Editing a nanobody against FlhA

The nanobody covers a patch of the gammaproteobacterial flagellar biosynthesis protein FlhA where strands are bordered by loops and short stretches of helix. This surface presents a mixture of backbone groups, nonpolar side chains and charges. All structures and binding outcomes here are computed, and none comes from an experiment.

Target sequence: MRVALGRAIVQQWFAGQETLNVMGLDAQLEQVLVQAMNGNGAMEPGLAETLMTQAQQALERHESSGEPPVLVVQHSLRAVLSRFLRRRLRHMSVLSQAEIPDDRTLRVTTVVGGR

Starting nanobody: QVQLVESGGGSVQAGGSLRLSCAASGNTSSDYLMGWFRQAPGKEREGVAALNTRRGDTYYADSVKGRFTVSLDNAKNTVYLQMNSLKPEDTALYYCAAEKTVGRILSLHPSNYDYWGQGTQVTVSA

Modelled complex:
């Protein structure tokens, strides 16, 4: 059950913190990824390489600030991005908002694909 | 689609105050992540304050915390930025921005916002 797994991941990295500092996706990148999922569910090789590079760079920035390796994405992207990113970024947790307790505030402090 | 119009910019001396307004029109029935951004000449656009209209949560850049306050008037679909104790380094073109949200997200990153106003100038003289 993804809700129970999400609560466990939140407890692991954030415990009872009211405000969670997370990574998010650039809005345009997220749009492109959603459109790719509406097709055959596969990313074009160029998009896949760009996504992995941008995620690695964002993760390095995020963790250098002392923040946990948690990326929050749209529900439709969660599973696909989790599998894809774990190929090189094994410790990254990918969640959707639905998997995070409603009483928490999410601050996007690092953006994958953004400036 | 939402349209955003900023107002309230102007010139003040250091230590003064201004209140910026961001009037929203169009599809205003949804919850929004609202943000204030600024861009000084030769610098990148930076986030100043954010407000999530669902819960009223706010998030401030460290450089303005304690001096600036963001608030919402639901009846007028207007977000305000009250700027107190202004400094010359606050001089910039100030933008209002919005993004539809179903959650409780706050962000000071411009890349998380799809809708933008045209900006209002704030000039703070020493």
């Amino acid at each position: 059950m993804r809700v129970a797994l999400g609560r466990a991941i939140v407890q692991q990295w954030f415990a009872g913190q009211e405000t969670l500092n997370v990574m998010g996706l650039d809005a345009q990148l997220e749009q492109v990824l959603v459109q790719a999922m509406n097709g055959n569910g596969a990313m074009e090789p160029g998009l896949a390489e760009t996504l992995m590079t941008q995620a690695q760079q964002a993760l390095e920035r995020h963790e250098s600030s002392g923040e946990p390796p948690v990326l929050v994405v749209q529900h439709s992207l969660r599973a696909v991005l989790s599998r894809f990113l774990r190929r090189r970024l094994r410790h990254m947790s990918v969640l959707s908002q639905a998997e995070i307790p409603d009483d928490r505030t999410l601050r996007v402090t690092t953006v994958v694909g953004g400036r | 689609q939402v349209q955003l119009v900023e107002s309230g910019g102007g010139s003040v001396q250091a230590g003064g105050s201004l209140r910026l307004s961001c009037a929203a029109s169009g599809n205003t029935s949804s919850d929004y992540l609202m943000g204030w951004f600024r861009q000084a000449p030769g610098k990148e656009r930076e986030g100043v304050a954010a407000l999530n209209t669902r819960r009223g949560d706010t998030y401030y850049a460290d450089s303005v915390k304690g001096r600036f306050t963001v608030s919402l008037d639901n009846a007028k679909n207007t977000v305000y930025l009250q700027m107190n104790s202004l400094k010359p380094e606050d001089t910039a073109l100030y933008y209002c921005a919005a993004e539809k949200t179903v959650g409780r997200i706050l962000s000071l990153h411009p890349s998380n916002y799809d809708y933008w106003g045209q900006g209002t100038q704030v000039t703070v003289s020493a």

Residues are numbered sequentially along each chain, without an antibody numbering scheme. Every edit is in the binder, and each mutant is compared with the template, the best design up to that point. Both chains have an Arg104 and a Leu106, so watch which partner is named.

1. What does p.Asp114Val do in the binder's CDR3 loop? Prediction: Computed binding goes up, and this mutant becomes the template. The aspartate only grazes target Ala27, while valine grazes both Ala27 and Gln31. Binder Arg104 also loses a backbone hydrogen bond with target Leu106. These contacts do not readily explain the gain, though shedding a charge that has no partner may help.

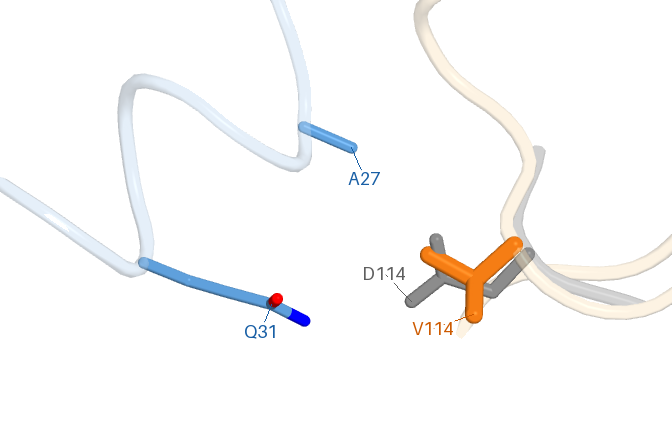
The p.Asp114Val edit, with the old side chain in gray, the new one in orange, and target Ala27 and Gln31 in blue. Here and below, any dashes link polar atoms that lie close in one sampled model; a bond that most other predictions lack is treated as absent in the text.

2. How does p.Arg55His, in CDR2, affect binding? Prediction: The edit is predicted to be harmless but brings no benefit, so the template stays. Arginine hydrogen-bonds to the backbone of target Asp102, whereas histidine finds no lasting partner. Meanwhile, binder Arg104 trades bonds with target Gln97 and Ile100 for bonds with Asp102 and Thr105, and the backbone of binder Gly103 picks up Gln97. This rearrangement may offset the loss.

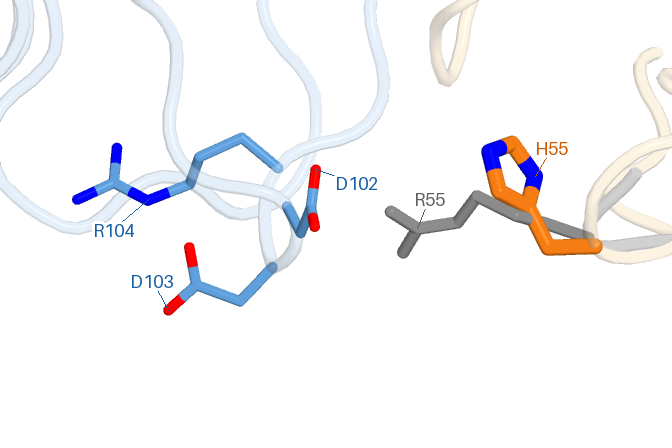
The p.Arg55His edit beside target Asp102, Asp103 and Arg104.

3. What follows from p.Tyr59Phe + p.Arg104Glu + p.Asn112Leu, spanning CDR2 and CDR3? Prediction: Predicted affinity decreases sharply, and the mutant cannot be placed reliably on the target. In the template, binder Tyr59 rests against target Arg107, binder Asn112 bonds to the backbone of target Leu25, and binder Arg104 forms a salt bridge with target Asp102. Glutamate could repel that aspartate, but the loss cannot be assigned to any one of these simultaneous edits.

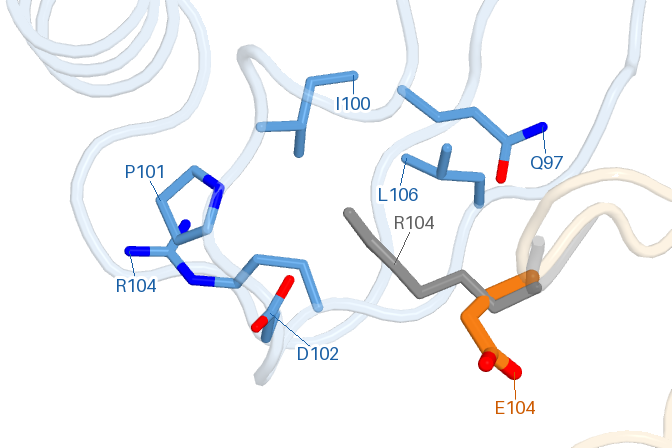
The p.Arg104Glu edit, overlaid on the template's pose, with target Gln97, Ile100, Pro101, Asp102, Arg104 and Leu106.

4. What happens when p.Ser107Ala removes a hydroxyl from CDR3? Prediction: This is expected to hurt badly, leaving no dependable model of the complex. The serine makes only glancing contact with target Val108, which does not account for so large an effect. Its hydroxyl may help hold the loop in shape, as serines often do.

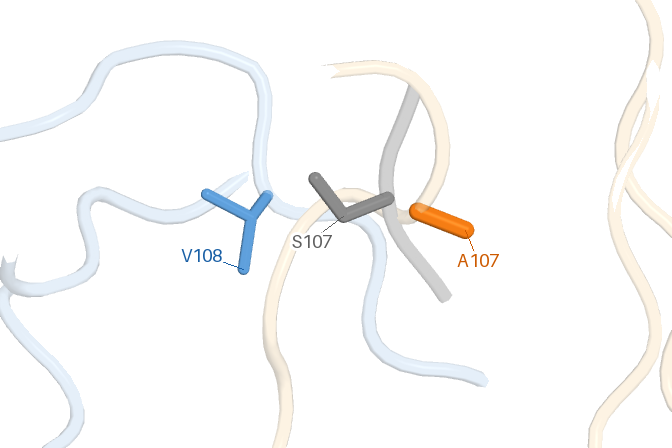
The p.Ser107Ala edit near target Val108, superimposed on the template's pose.

5. How does CDR3 respond to p.Ile105Asn? Prediction: Computed binding goes down steeply, and the binder's placement becomes uncertain. Isoleucine nestles against target Gln97, Leu106 and Val108, a largely nonpolar setting. Asparagine is similar in size, but burying its amide there would probably cost hydrogen bonds to water without replacing them.

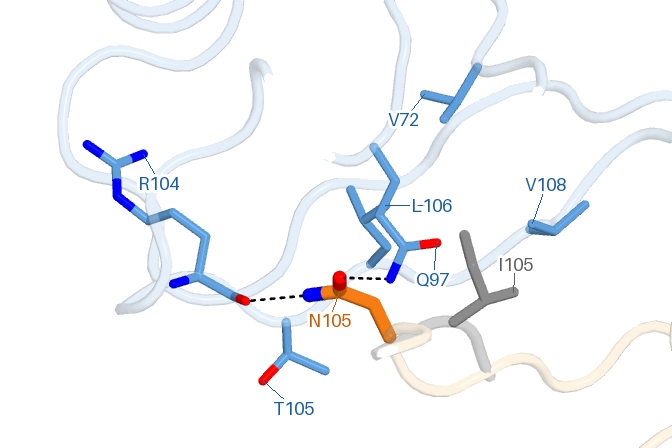
The p.Ile105Asn edit among target Val72, Gln97, Arg104, Thr105, Leu106 and Val108.

6. One residue along, what does p.Leu106Gln do? Prediction: It is predicted to be very harmful, and no trustworthy bound arrangement emerges. The binder's leucine lies against target Thr105, while its backbone hydrogen-bonds with those of target Leu106 and Val108, much as neighboring strands pair in a sheet. Glutamine has the same backbone groups, which suggests that the nonpolar side chain helps support this pairing.

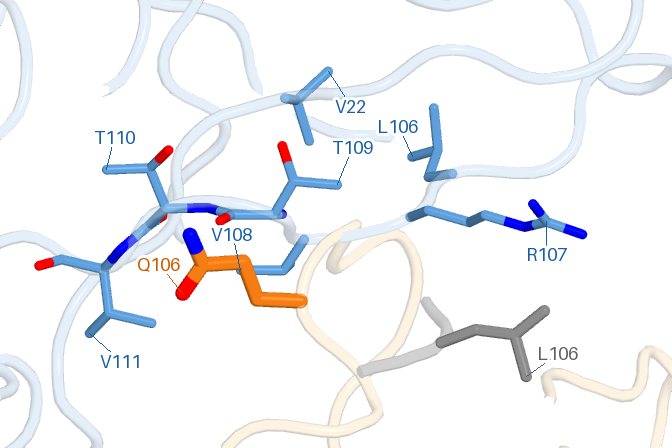
The p.Leu106Gln edit, laid onto the template's pose, with target Val22 and the stretch from Leu106 to Val111.

7. What is the effect of p.Arg104Leu in CDR3? Prediction: Predicted affinity decreases greatly, with no convincing placement for the mutant. In the template, this arginine pairs with the charge of target Asp102 and hydrogen-bonds to the target backbone at Gln97, Ile100, Pro101 and Arg104. A leucine side chain can do neither. The site appears to need a long, positively charged hydrogen-bond donor, which also fits the result for mutant 3.

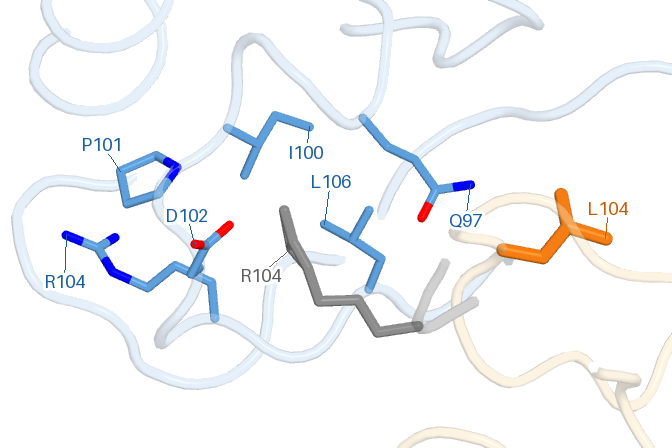
The p.Arg104Leu edit in the template's pose, with target Gln97, Ile100, Pro101, Asp102, Arg104 and Leu106.

8. Farther along CDR3, how does p.His109Val fare? Prediction: Computed binding goes down, so histidine stays. Its ring lies against target Thr109 and Val111 and hydrogen-bonds to the Thr109 backbone. Valine keeps only the Val111 contact, and the return of a backbone bond between binder Arg104 and target Leu106 does not make up the difference. A longer, more polar side chain seems to suit this spot.

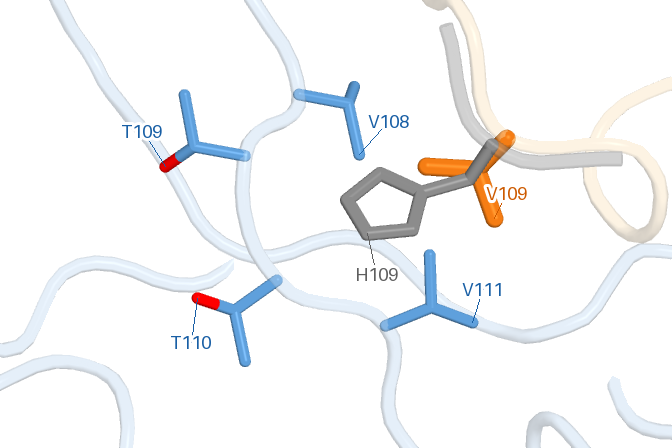
The p.His109Val edit alongside target Val108, Thr109, Thr110 and Val111.

9. What comes of enlarging a CDR3 side chain with p.Val102Ile? Prediction: Predicted affinity is essentially unchanged, and the template is retained. Valine's backbone hydrogen-bonds to target Gln97, which isoleucine merely brushes. Elsewhere, binder Arg55 gains a bond to the backbone of target Arg104. The added carbon apparently finds little useful surface to cover.

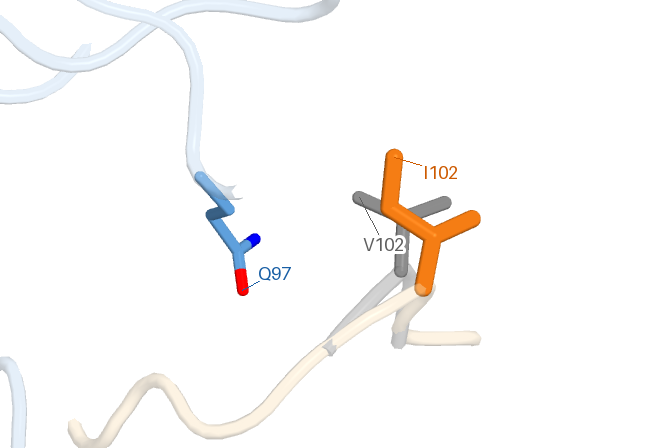
The p.Val102Ile edit next to target Gln97.

10. What if p.Leu106Gly is made in CDR3? Prediction: The edit is expected to hurt severely, and where the mutant would sit is unclear. Glycine could in principle keep the backbone bonds to target Leu106 and Val108, but it has no side chain to lay against target Thr105 and makes the loop more flexible. Together with mutant 6, this suggests that the position needs nonpolar bulk.

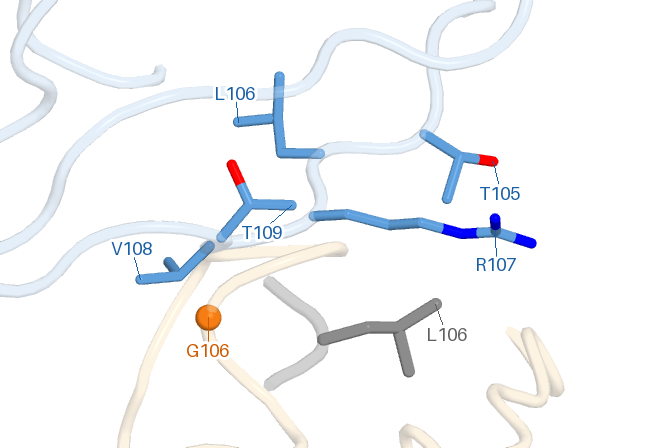
The p.Leu106Gly edit, overlaid on the template's pose, with target Thr105 through Thr109.

11. How does p.Gly103Asn, also in CDR3, change the picture? Prediction: Predicted affinity decreases, and glycine is kept. Both residues only skim target Gln97, and the mutant even adds packing between binder Leu106 and target Arg107, so the contacts leave the decline unexplained. Glycine may allow a backbone turn that is less comfortable for asparagine.

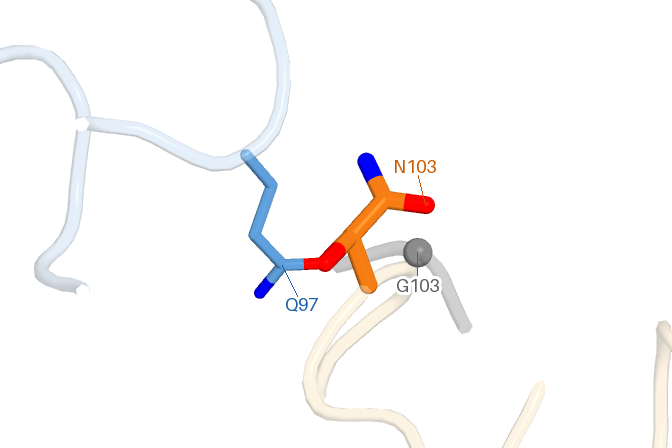
The p.Gly103Asn edit with target Gln97.

12. Back in CDR2, what does p.Asp57Asn bring? Prediction: It is predicted to be harmful and is not carried forward. Asparagine makes a hydrogen bond to target Thr105, which the template's aspartate scarcely reaches, so a new bond does not guarantee a gain. Perhaps the aspartate's negative charge is useful near target Arg107, although no direct contact shows this.

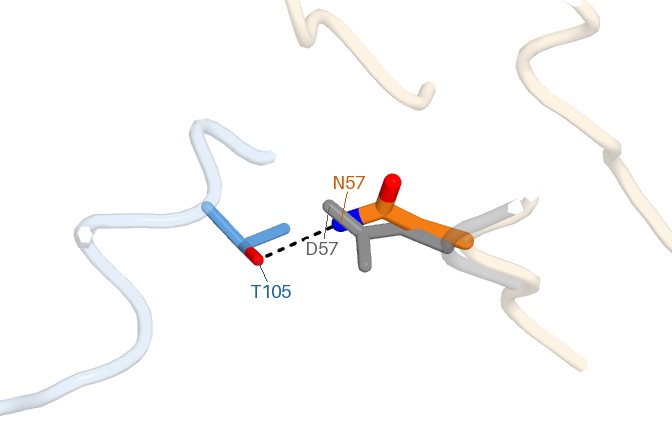
The p.Asp57Asn edit beside target Thr105.

13. What happens with p.Val102Thr in CDR3? Prediction: Predicted affinity increases, making this the new template. Threonine touches target Gln97 only lightly, and valine's backbone bond to it is replaced by one from binder Gly103. Binder Arg104 gives up bonds with target Gln97 and Ile100 and gains them with Thr105 and the Asp102 backbone. The same Gly103 and Arg104 changes bring no net benefit in mutant 2, so they are an incomplete explanation. Since isoleucine is neutral here, polarity may be worth more than bulk.

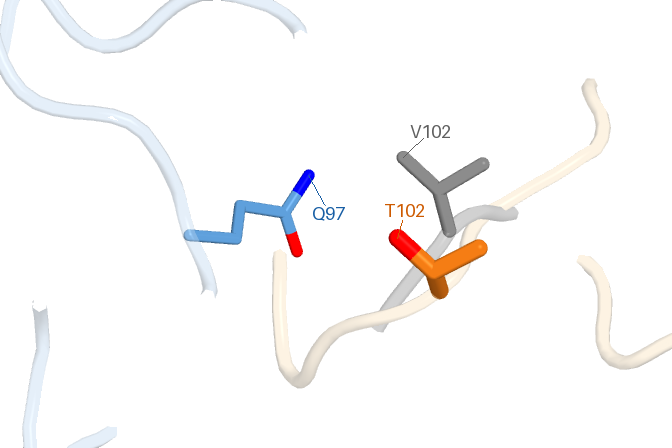
The p.Val102Thr edit near target Gln97.

14. Toward the end of CDR3, what does p.Asn112Met do? Prediction: Computed binding goes up markedly, and the edit joins the template. Asparagine hydrogen-bonds to the backbone of target Leu25, whereas methionine settles against target Val108 and Val111. Covering these valines with a flexible, nonpolar chain plausibly drives the gain. Binder Thr102 also gains hydrogen bonds to target Gln97, and binder Ser107 bonds to the target Val108 backbone, while binder His109 lets go of target Thr109. The leucine in mutant 3 comes with other edits, so it cannot tell us whether any nonpolar residue would serve.

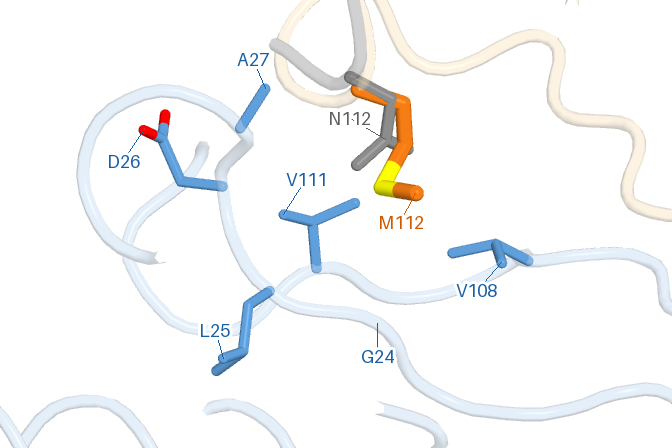
The p.Asn112Met edit with target Gly24 through Ala27, Val108 and Val111.

15. How does the CDR3 combination p.Thr101Val + p.His109Arg + p.Val114Ser perform? Prediction: The set is expected to help, and all three edits enter the template. Binder Val101 loses threonine's hydrogen bond to target Gln97, and binder Ser114 has less contact with target Ala27 than valine does. Binder Arg109 keeps histidine's contacts with target Val111 and Arg115 and also reaches Thr109. Nearby, binder Ser111 leaves target Asp26 for Gly114 and Arg115. Binder Thr102 gains packing against target Ala98, though it and binder Gly103 lose some bonding to Gln97. Arginine's reach may contribute, but no edit is tested alone.

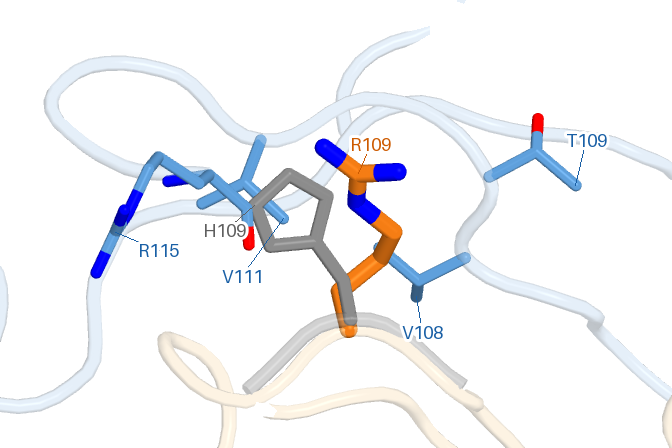
The p.His109Arg edit with target Val108, Thr109, Val111 and Arg115.

16. What results from p.Ile105Lys in CDR3? Prediction: Computed binding goes down by a wide margin, so isoleucine remains. Lysine still lies against target Leu106 but loses isoleucine's packing with Gln97, and the binder shifts on the target. Binder Arg54 and Arg55 lose their salt bridges to target Asp102, and binder Asp57 comes away from target Thr105. As with asparagine, the likely trouble is a polar group in a nonpolar niche.

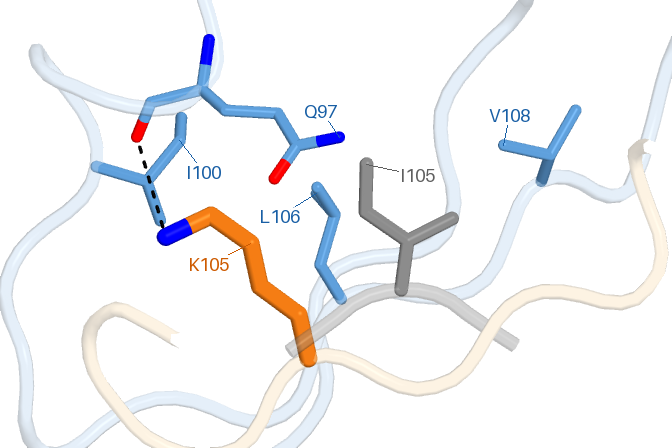
The p.Ile105Lys edit among target Gln97, Ile100, Leu106 and Val108.

The best design overall is mutant 15, which differs from the start by p.Thr101Val + p.Val102Thr + p.His109Arg + p.Asn112Met + p.Asp114Ser. Its predicted binding is far better than that of the starting nanobody, and its interface is modelled with confidence.

Final nanobody: QVQLVESGGGSVQAGGSLRLSCAASGNTSSDYLMGWFRQAPGKEREGVAALNTRRGDTYYADSVKGRFTVSLDNAKNTVYLQMNSLKPEDTALYYCAAEKVTGRILSLRPSMYSYWGQGTQVTVSA

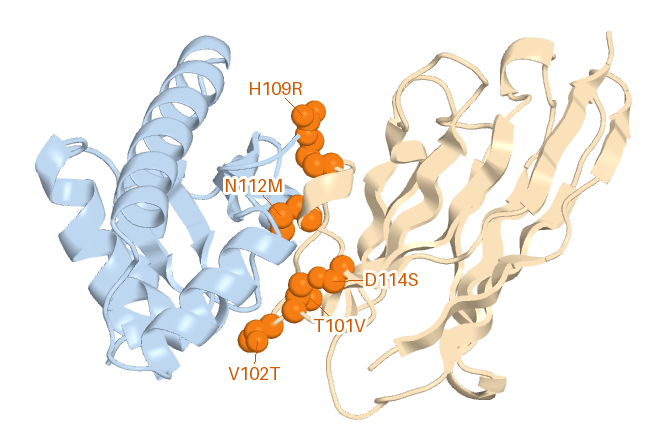
The whole final complex, with the target in pale blue, the binder in pale orange, and side chains that differ from the start as orange spheres.

For this target, the predictions favor a CDR3 that pairs backbone to backbone with the FlhA strand around Leu106 and Val108. Binder positions 104 to 107 form the core: arginine at 104 to meet target Asp102 and nearby backbone groups, nonpolar isoleucine and leucine at 105 and 106, and serine with its hydroxyl at 107. Methionine at binder position 112, covering target Val108 and Val111, gives the largest predicted gain.

Around that core, the predictions favor a binder with small, polar threonine at 102, glycine at 103, a longer polar residue such as histidine or arginine at 109, and an uncharged residue at 114. In CDR2 they prefer aspartate to asparagine at 57. Binder Arg54 and Arg55 complement target Asp102, although histidine is tolerated at 55 in an earlier template. The changes to avoid most are removing the arginine at 104, putting a polar or charged side chain at 105, giving up nonpolar bulk at 106, and stripping the hydroxyl from 107.